Substitutions in a nanobody against a SnoaL-like domain protein

The target was a SnoaL-like domain protein from Thermaceae: MTRARYEAYIRRFNAQDLSVFEEFLWPEVRVLNGTLELLGREAMQAHYARIWRTFRETLEIERWVGDGEGVAVQMRAHFEALRDDPASPFGPVAAGERFEFEGLVLYRVQDGRFTEIRVAYNRFTHTDREGRKRELGIPH

The starting binder was a 116-residue nanobody: QVQLVESGGGLVQPRGSLRLSCAASGFTSAPYSSSWYRQAPGKEREMVSTIFFIFGRTNYSDSVKGRFTISRDNAKNTVYLHMNSLKPEDTAVYYCNAETAEGNPWGQGTQVTVSS

The site comprised a target helix bearing Ala46, His47 and Arg50, a loop from Ala87 to Pro92, and a hydrophobic patch of Phe124, Leu136 and Pro139. The binder's CDR1 and CDR3 met the helix, while CDR2 covered much of the loop and the patch. Numbering ran sequentially along each chain, without an antibody scheme. Nothing was measured; all structures and binding effects were computational predictions. Each variant was compared with the reference, the best design up to that point.

Tyrosine 32 to tryptophan, arginine 57 to phenylalanine and glutamate 102 to glutamine in the binder were predicted to weaken binding greatly. Tyr32 in CDR1 had hydrogen-bonded to target His47, and Arg57 in CDR2 to the backbone of target Phe90, while Glu102 in CDR3 only grazed the helix. No reliable complex emerged, so the cause remained unresolved.

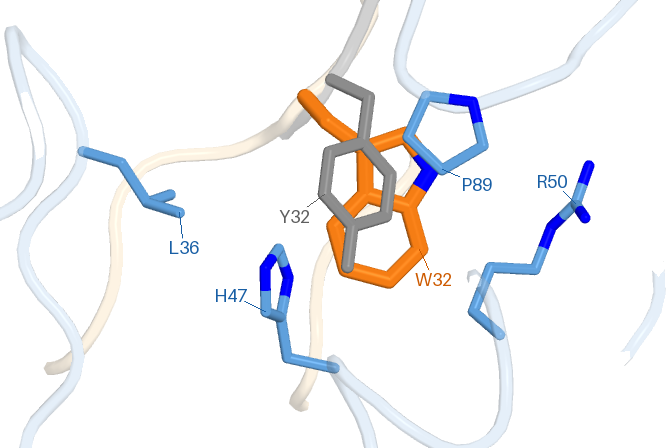
Tyrosine 32 to tryptophan, with the old side chain gray, the new one orange, and target Leu36, His47, Arg50 and Pro89 blue. Only one of the repeated predictions is pictured each time, with dashes for its possible hydrogen bonds; the description keeps to bonds found in a majority of the models.

It seemed that alanine 101 to aspartate, placed in the reference, was very unfavorable to predicted binding. This CDR3 alanine had rested against target Ala46 and His47, and the variant could not be placed with confidence. A carboxylate was probably costly to strip of water so close to the helix.

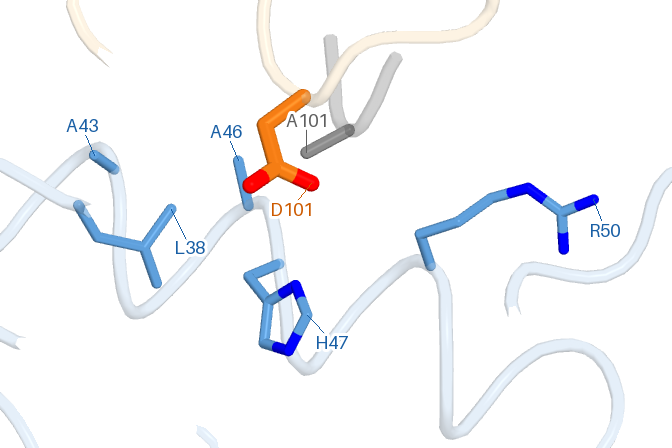
Alanine 101 to aspartate near target Ala46, His47 and Arg50.

Changing tyrosine 32 to phenylalanine, phenylalanine 52 to proline, phenylalanine 53 to leucine and glutamate 99 to tryptophan seemed to hurt modelled binding badly. The binder gave up the hydroxyl that bonded to target His47, the ring lying on target Gly91 and Pro92, and a salt bridge to target Arg50. Its Phe53 had been peripheral. Without a dependable pose, these losses could not be weighed separately.

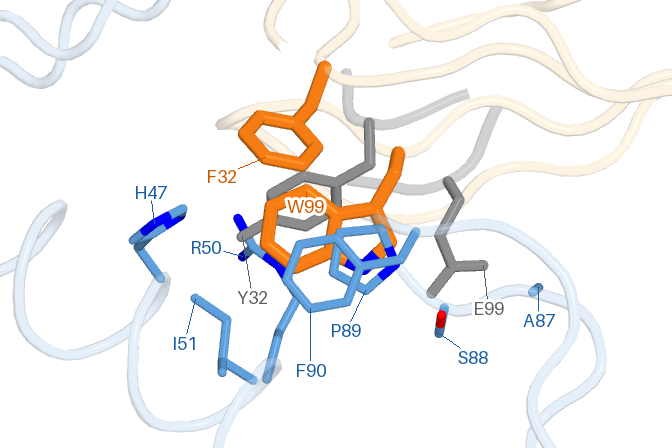
Glutamate 99 to tryptophan and tyrosine 32 to phenylalanine near target His47, Arg50 and Pro89.

Phenylalanine 52 to tryptophan, isoleucine 54 to phenylalanine and glutamate 102 to threonine were predicted to strengthen binding. In CDR2, Ile54 had reached only target Pro139, whereas Phe54 also met target Phe90, Tyr121 and Phe124, suggesting that a ring filled this aromatic patch better. Binder Trp52 stayed on target Gly91 and Pro92, and binder Thr102 skimmed the helix. Target Phe90 gained packing from binder Phe55 but lost its hydrogen bond with binder Arg57. All three substitutions entered the reference, their separate contributions unknown.

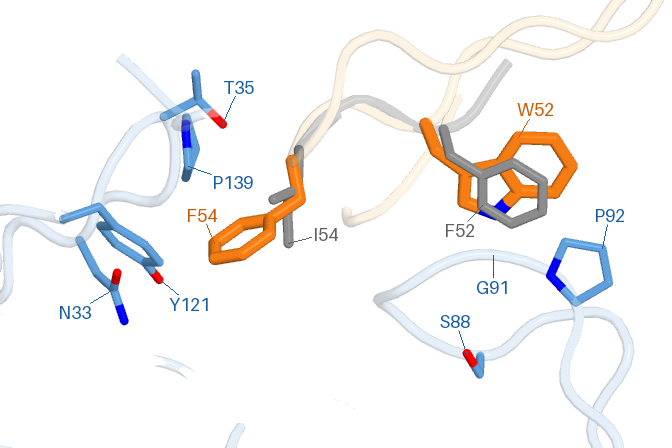
Phenylalanine 52 to tryptophan and isoleucine 54 to phenylalanine near target Gly91, Pro92, Tyr121 and Pro139.

Serine 29 to glycine, placed in this reference, appeared inconsequential for computed binding and was not kept. Packing between this CDR1 position and target Leu38 faded, and binder Phe54 lost target Phe124, apparently at little cost.

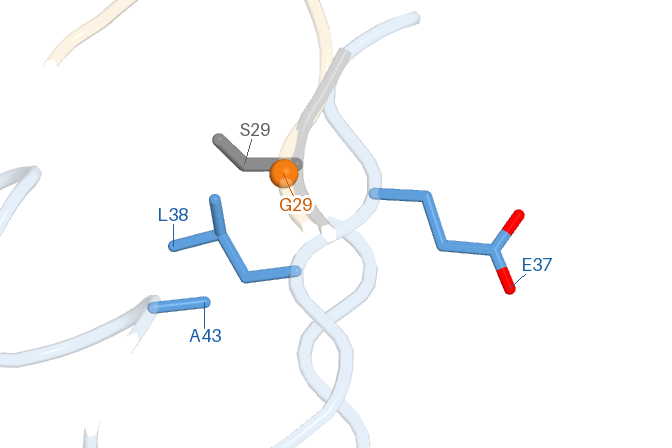
Serine 29 to glycine near target Glu37, Leu38 and Ala43.

Changing threonine 28 to leucine, tryptophan 52 to isoleucine, glutamate 99 to glycine and alanine 101 to aspartate seemed to hurt predicted binding severely. The side chains of binder Trp52 and Glu99 had both leaned on the target loop, and no trustworthy pose remained. Asp101 had been very damaging alone and might have sufficed here.

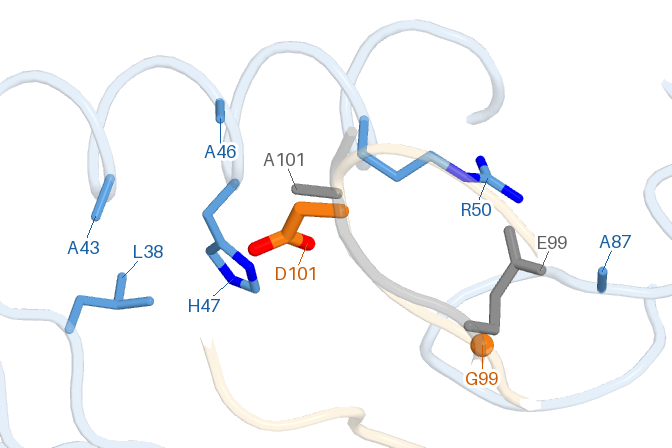
Alanine 101 to aspartate and glutamate 99 to glycine near target Ala46, Arg50 and Ala87.

Alanine 101 to glutamate in the binder was predicted to weaken binding. Glutamate kept target Ala46 and added His47, while a backbone hydrogen bond between binder Thr28 and target Leu39 disappeared. The extra contact brought no net benefit, perhaps because charge suited this spot less than a methyl group did.

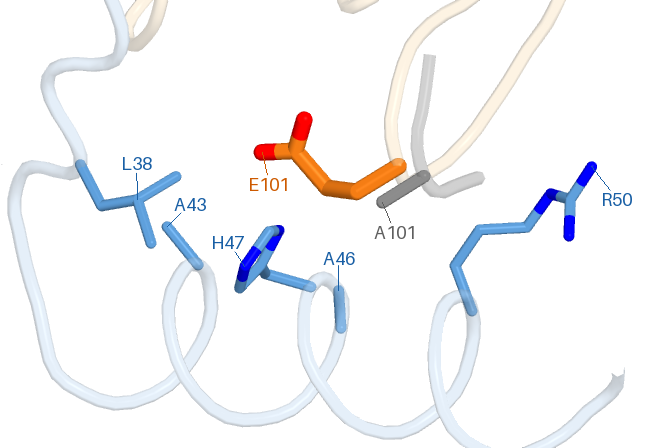
Alanine 101 to glutamate near target Ala43, Ala46 and His47.

It seemed that serine 29 to tryptophan, phenylalanine 55 to isoleucine, glutamate 99 to phenylalanine and alanine 101 to glutamate together left modelled binding about the same. Binder Trp29 found no steady partner, and Ile55 only brushed the hydrophobic patch. However, binder Phe99 lay against target Arg50 and Pro89, and CDR1 traded backbone hydrogen bonds for packing along the target strand at Leu36, Glu37 and Leu39. Such gains may have offset Glu101, but the reference was retained.

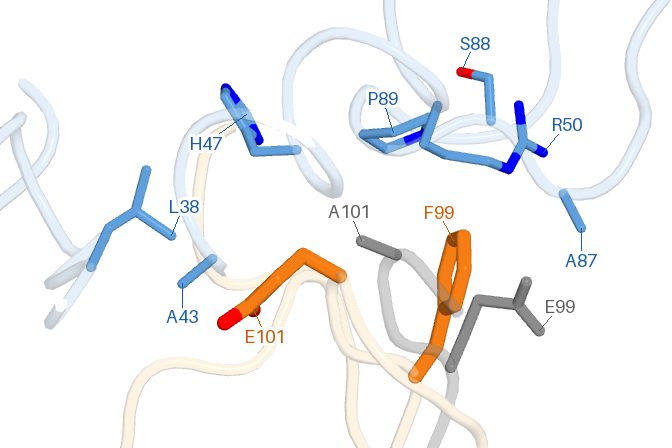
Alanine 101 to glutamate and glutamate 99 to phenylalanine near target Leu38, His47, Arg50 and Pro89.

Changing serine 29 to threonine, tryptophan 52 to tyrosine, phenylalanine 53 to proline and glutamate 99 to alanine seemed to hurt computed binding. Binder Tyr52 preserved the loop packing, and Pro53 kept a backbone hydrogen bond to target Thr35. The visible losses lay elsewhere: packing on target Leu38 and Ala87, and CDR1's backbone bonds to the strand.

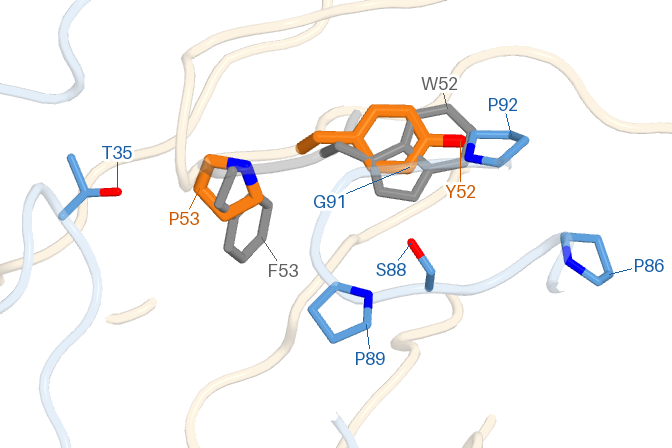
Tryptophan 52 to tyrosine and phenylalanine 53 to proline near target Thr35, Gly91 and Pro92.

Phenylalanine 54 to methionine, phenylalanine 55 to glutamine, alanine 101 to serine and threonine 102 to isoleucine weakened predicted binding. Binder Gln55 gained a hydrogen bond to the backbone of target Phe90, but CDR2 let go of target Tyr121, Leu136 and Pro139. CDR3's contacts changed little. Flexible chains plausibly covered the patch less well than the paired rings.

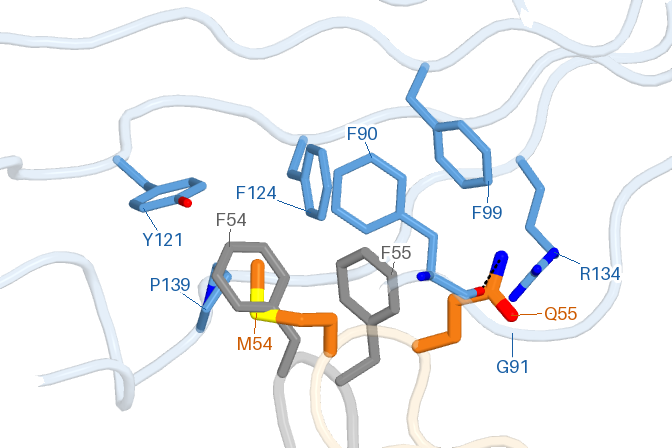
Phenylalanine 54 to methionine and phenylalanine 55 to glutamine near target Phe90, Tyr121, Phe124 and Pro139.

Tyrosine 32 to phenylalanine, placed alone in the reference, appeared unfavorable to modelled binding. The ring still sat against target His47, Arg50 and Pro89, but could no longer hydrogen-bond to His47. CDR1's backbone bonds to the strand also went, although binder Arg57 regained its bond to target Phe90. Since only a hydroxyl had been removed, that group seemed to matter.

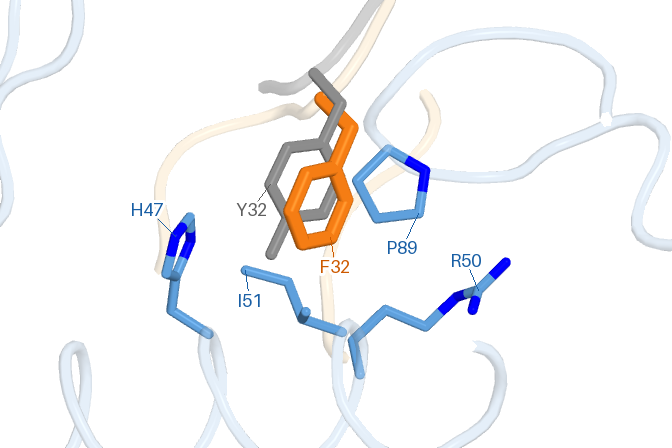
Tyrosine 32 to phenylalanine near target His47, Arg50, Ile51 and Pro89.

Changing tyrosine 32 to valine, phenylalanine 54 to tyrosine and phenylalanine 55 to aspartate seemed to hurt predicted binding greatly. No convincing complex formed. Valine could not replace the hydrogen bond to target His47, and a hydroxyl and a charge were probably poor matches for the hydrophobic patch.

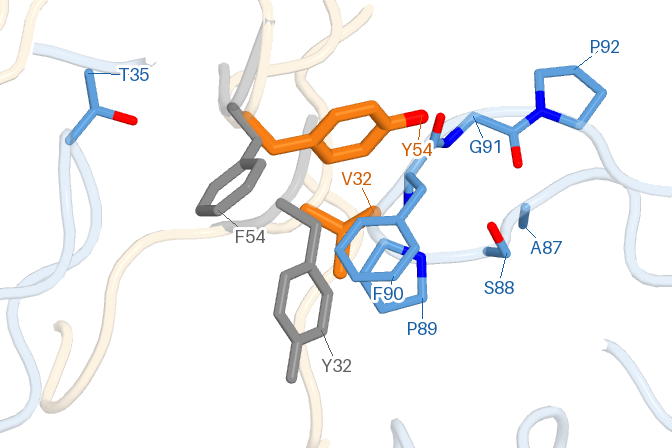
Phenylalanine 54 to tyrosine and tyrosine 32 to valine, overlaid on the earlier design's pose, with target Thr35, Pro89 and Phe90.

Proline 31 to leucine in the binder was predicted to strengthen binding and was carried forward. This CDR1 proline had made no steady contact, and leucine only grazed target Leu36. The backbone bonds from binder Thr28 and Ala30 to the strand were lost, so they were evidently dispensable. The contacts did not explain the gain; release of proline's backbone constraint was one possibility.

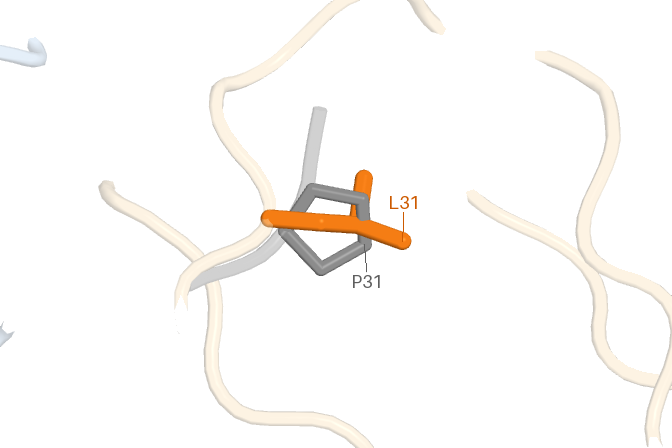
Proline 31 to leucine, with no target residue near enough to draw.

It seemed that threonine 28 to valine, alanine 30 to serine, serine 34 to methionine and glutamate 99 to proline were jointly favorable to computed binding, and all were kept. None of the new residues touched the target firmly, but the pose shifted. Binder Phe27 settled on target Glu37 and Leu39, binder Ser29 paired its backbone with that of target Glu37, and binder Phe54 left target Phe90. The benefit was probably indirect, through reshaped loops.

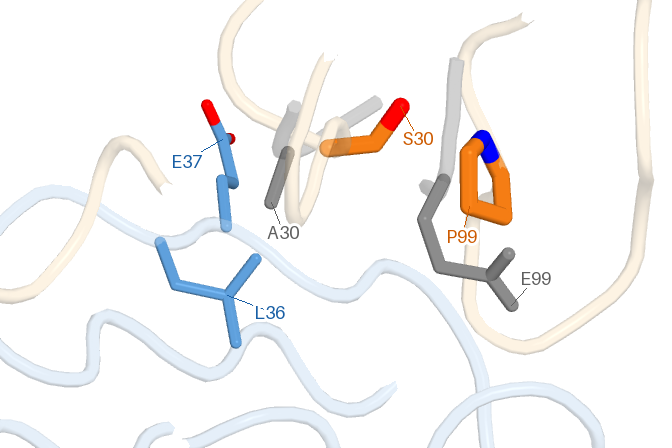
Alanine 30 to serine and glutamate 99 to proline near target Leu36 and Glu37, with the earlier binder overlaid on the variant's pose.

Changing phenylalanine 27 to leucine, tyrosine 32 to asparagine, tryptophan 52 to aspartate and phenylalanine 54 to tyrosine seemed to hurt modelled binding severely. Rings were removed from the target's strand, helix and loop at once, and a hydroxyl was added at the patch. That broad loss of packing may have been why no reliable pose was found.

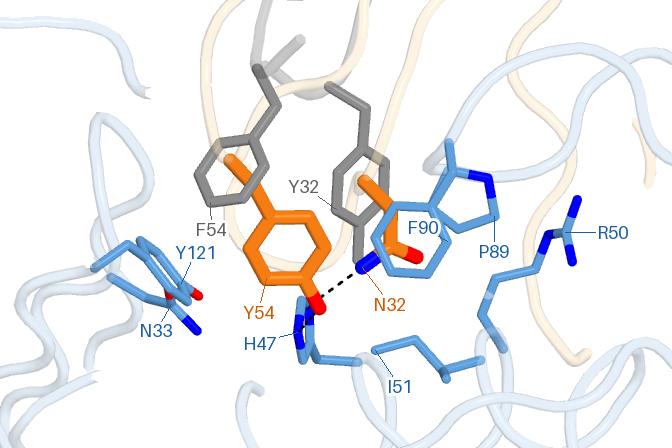
Phenylalanine 54 to tyrosine and tyrosine 32 to asparagine near target Asn33, His47, Pro89 and Tyr121.

Phenylalanine 54 to leucine, phenylalanine 55 to isoleucine, arginine 57 to glycine and threonine 102 to valine left predicted binding about as it was and were not adopted. Binder Leu54 reached only target Phe90, but Ile55 covered target Phe90, Phe99, Phe124 and Leu136. Binder Val102 stayed on target Ala43. Removing binder Arg57 cost hydrogen bonds to the loop but may have relieved repulsion from target Arg134.

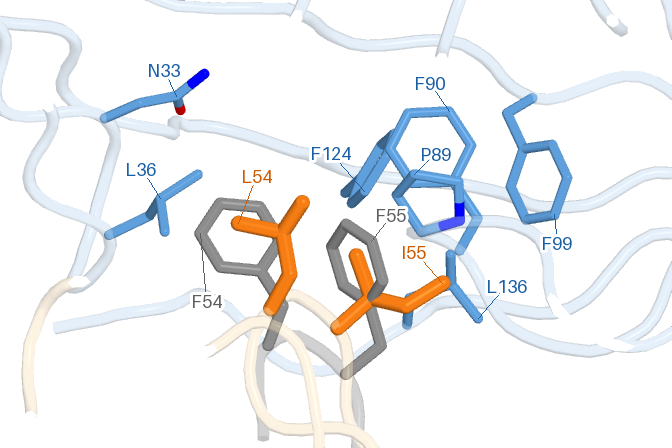
Phenylalanine 54 to leucine and phenylalanine 55 to isoleucine near target Phe90, Phe99, Phe124 and Leu136.

The best design carried Val28, Ser30, Leu31, Met34, Trp52, Phe54, Pro99 and Thr102. Its interface was confidently modelled, and it was predicted to bind far better than the start.

Its sequence was: QVQLVESGGGLVQPRGSLRLSCAASGFVSSLYSMSWYRQAPGKEREMVSTIWFFFGRTNYSDSVKGRFTISRDNAKNTVYLHMNSLKPEDTAVYYCNAPTATGNPWGQGTQVTVSS

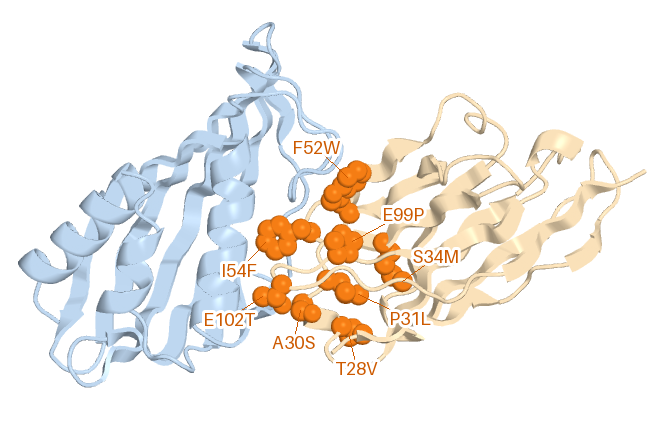
The final complex, with the target pale blue, the binder pale orange and side chains differing from the start as orange spheres.

Overall, the predictions favored a largely aromatic binding surface. They preferred tyrosine at binder position 32, with its ring against target Arg50 and Pro89 and its hydroxyl bonded to target His47. The favored arrangement also placed binder Trp52 over target Gly91 and Pro92, and binder Phe27 and the Ser29 backbone along the strand at target Glu37. Binder positions 54 and 55 suited large hydrophobic side chains: phenylalanines, or leucine and isoleucine in a comparable variant that also lacked Arg57. Leucine was preferred to proline at 31, a small neutral alanine suited 101, and the starting salt bridge from 99 was unnecessary. The predictions argued against acids at 101, especially aspartate, and against losing the Tyr32 hydroxyl. On the weaker evidence of combined substitutions, they also disfavored nonaromatic residues at 52 and polar groups at 54 and 55.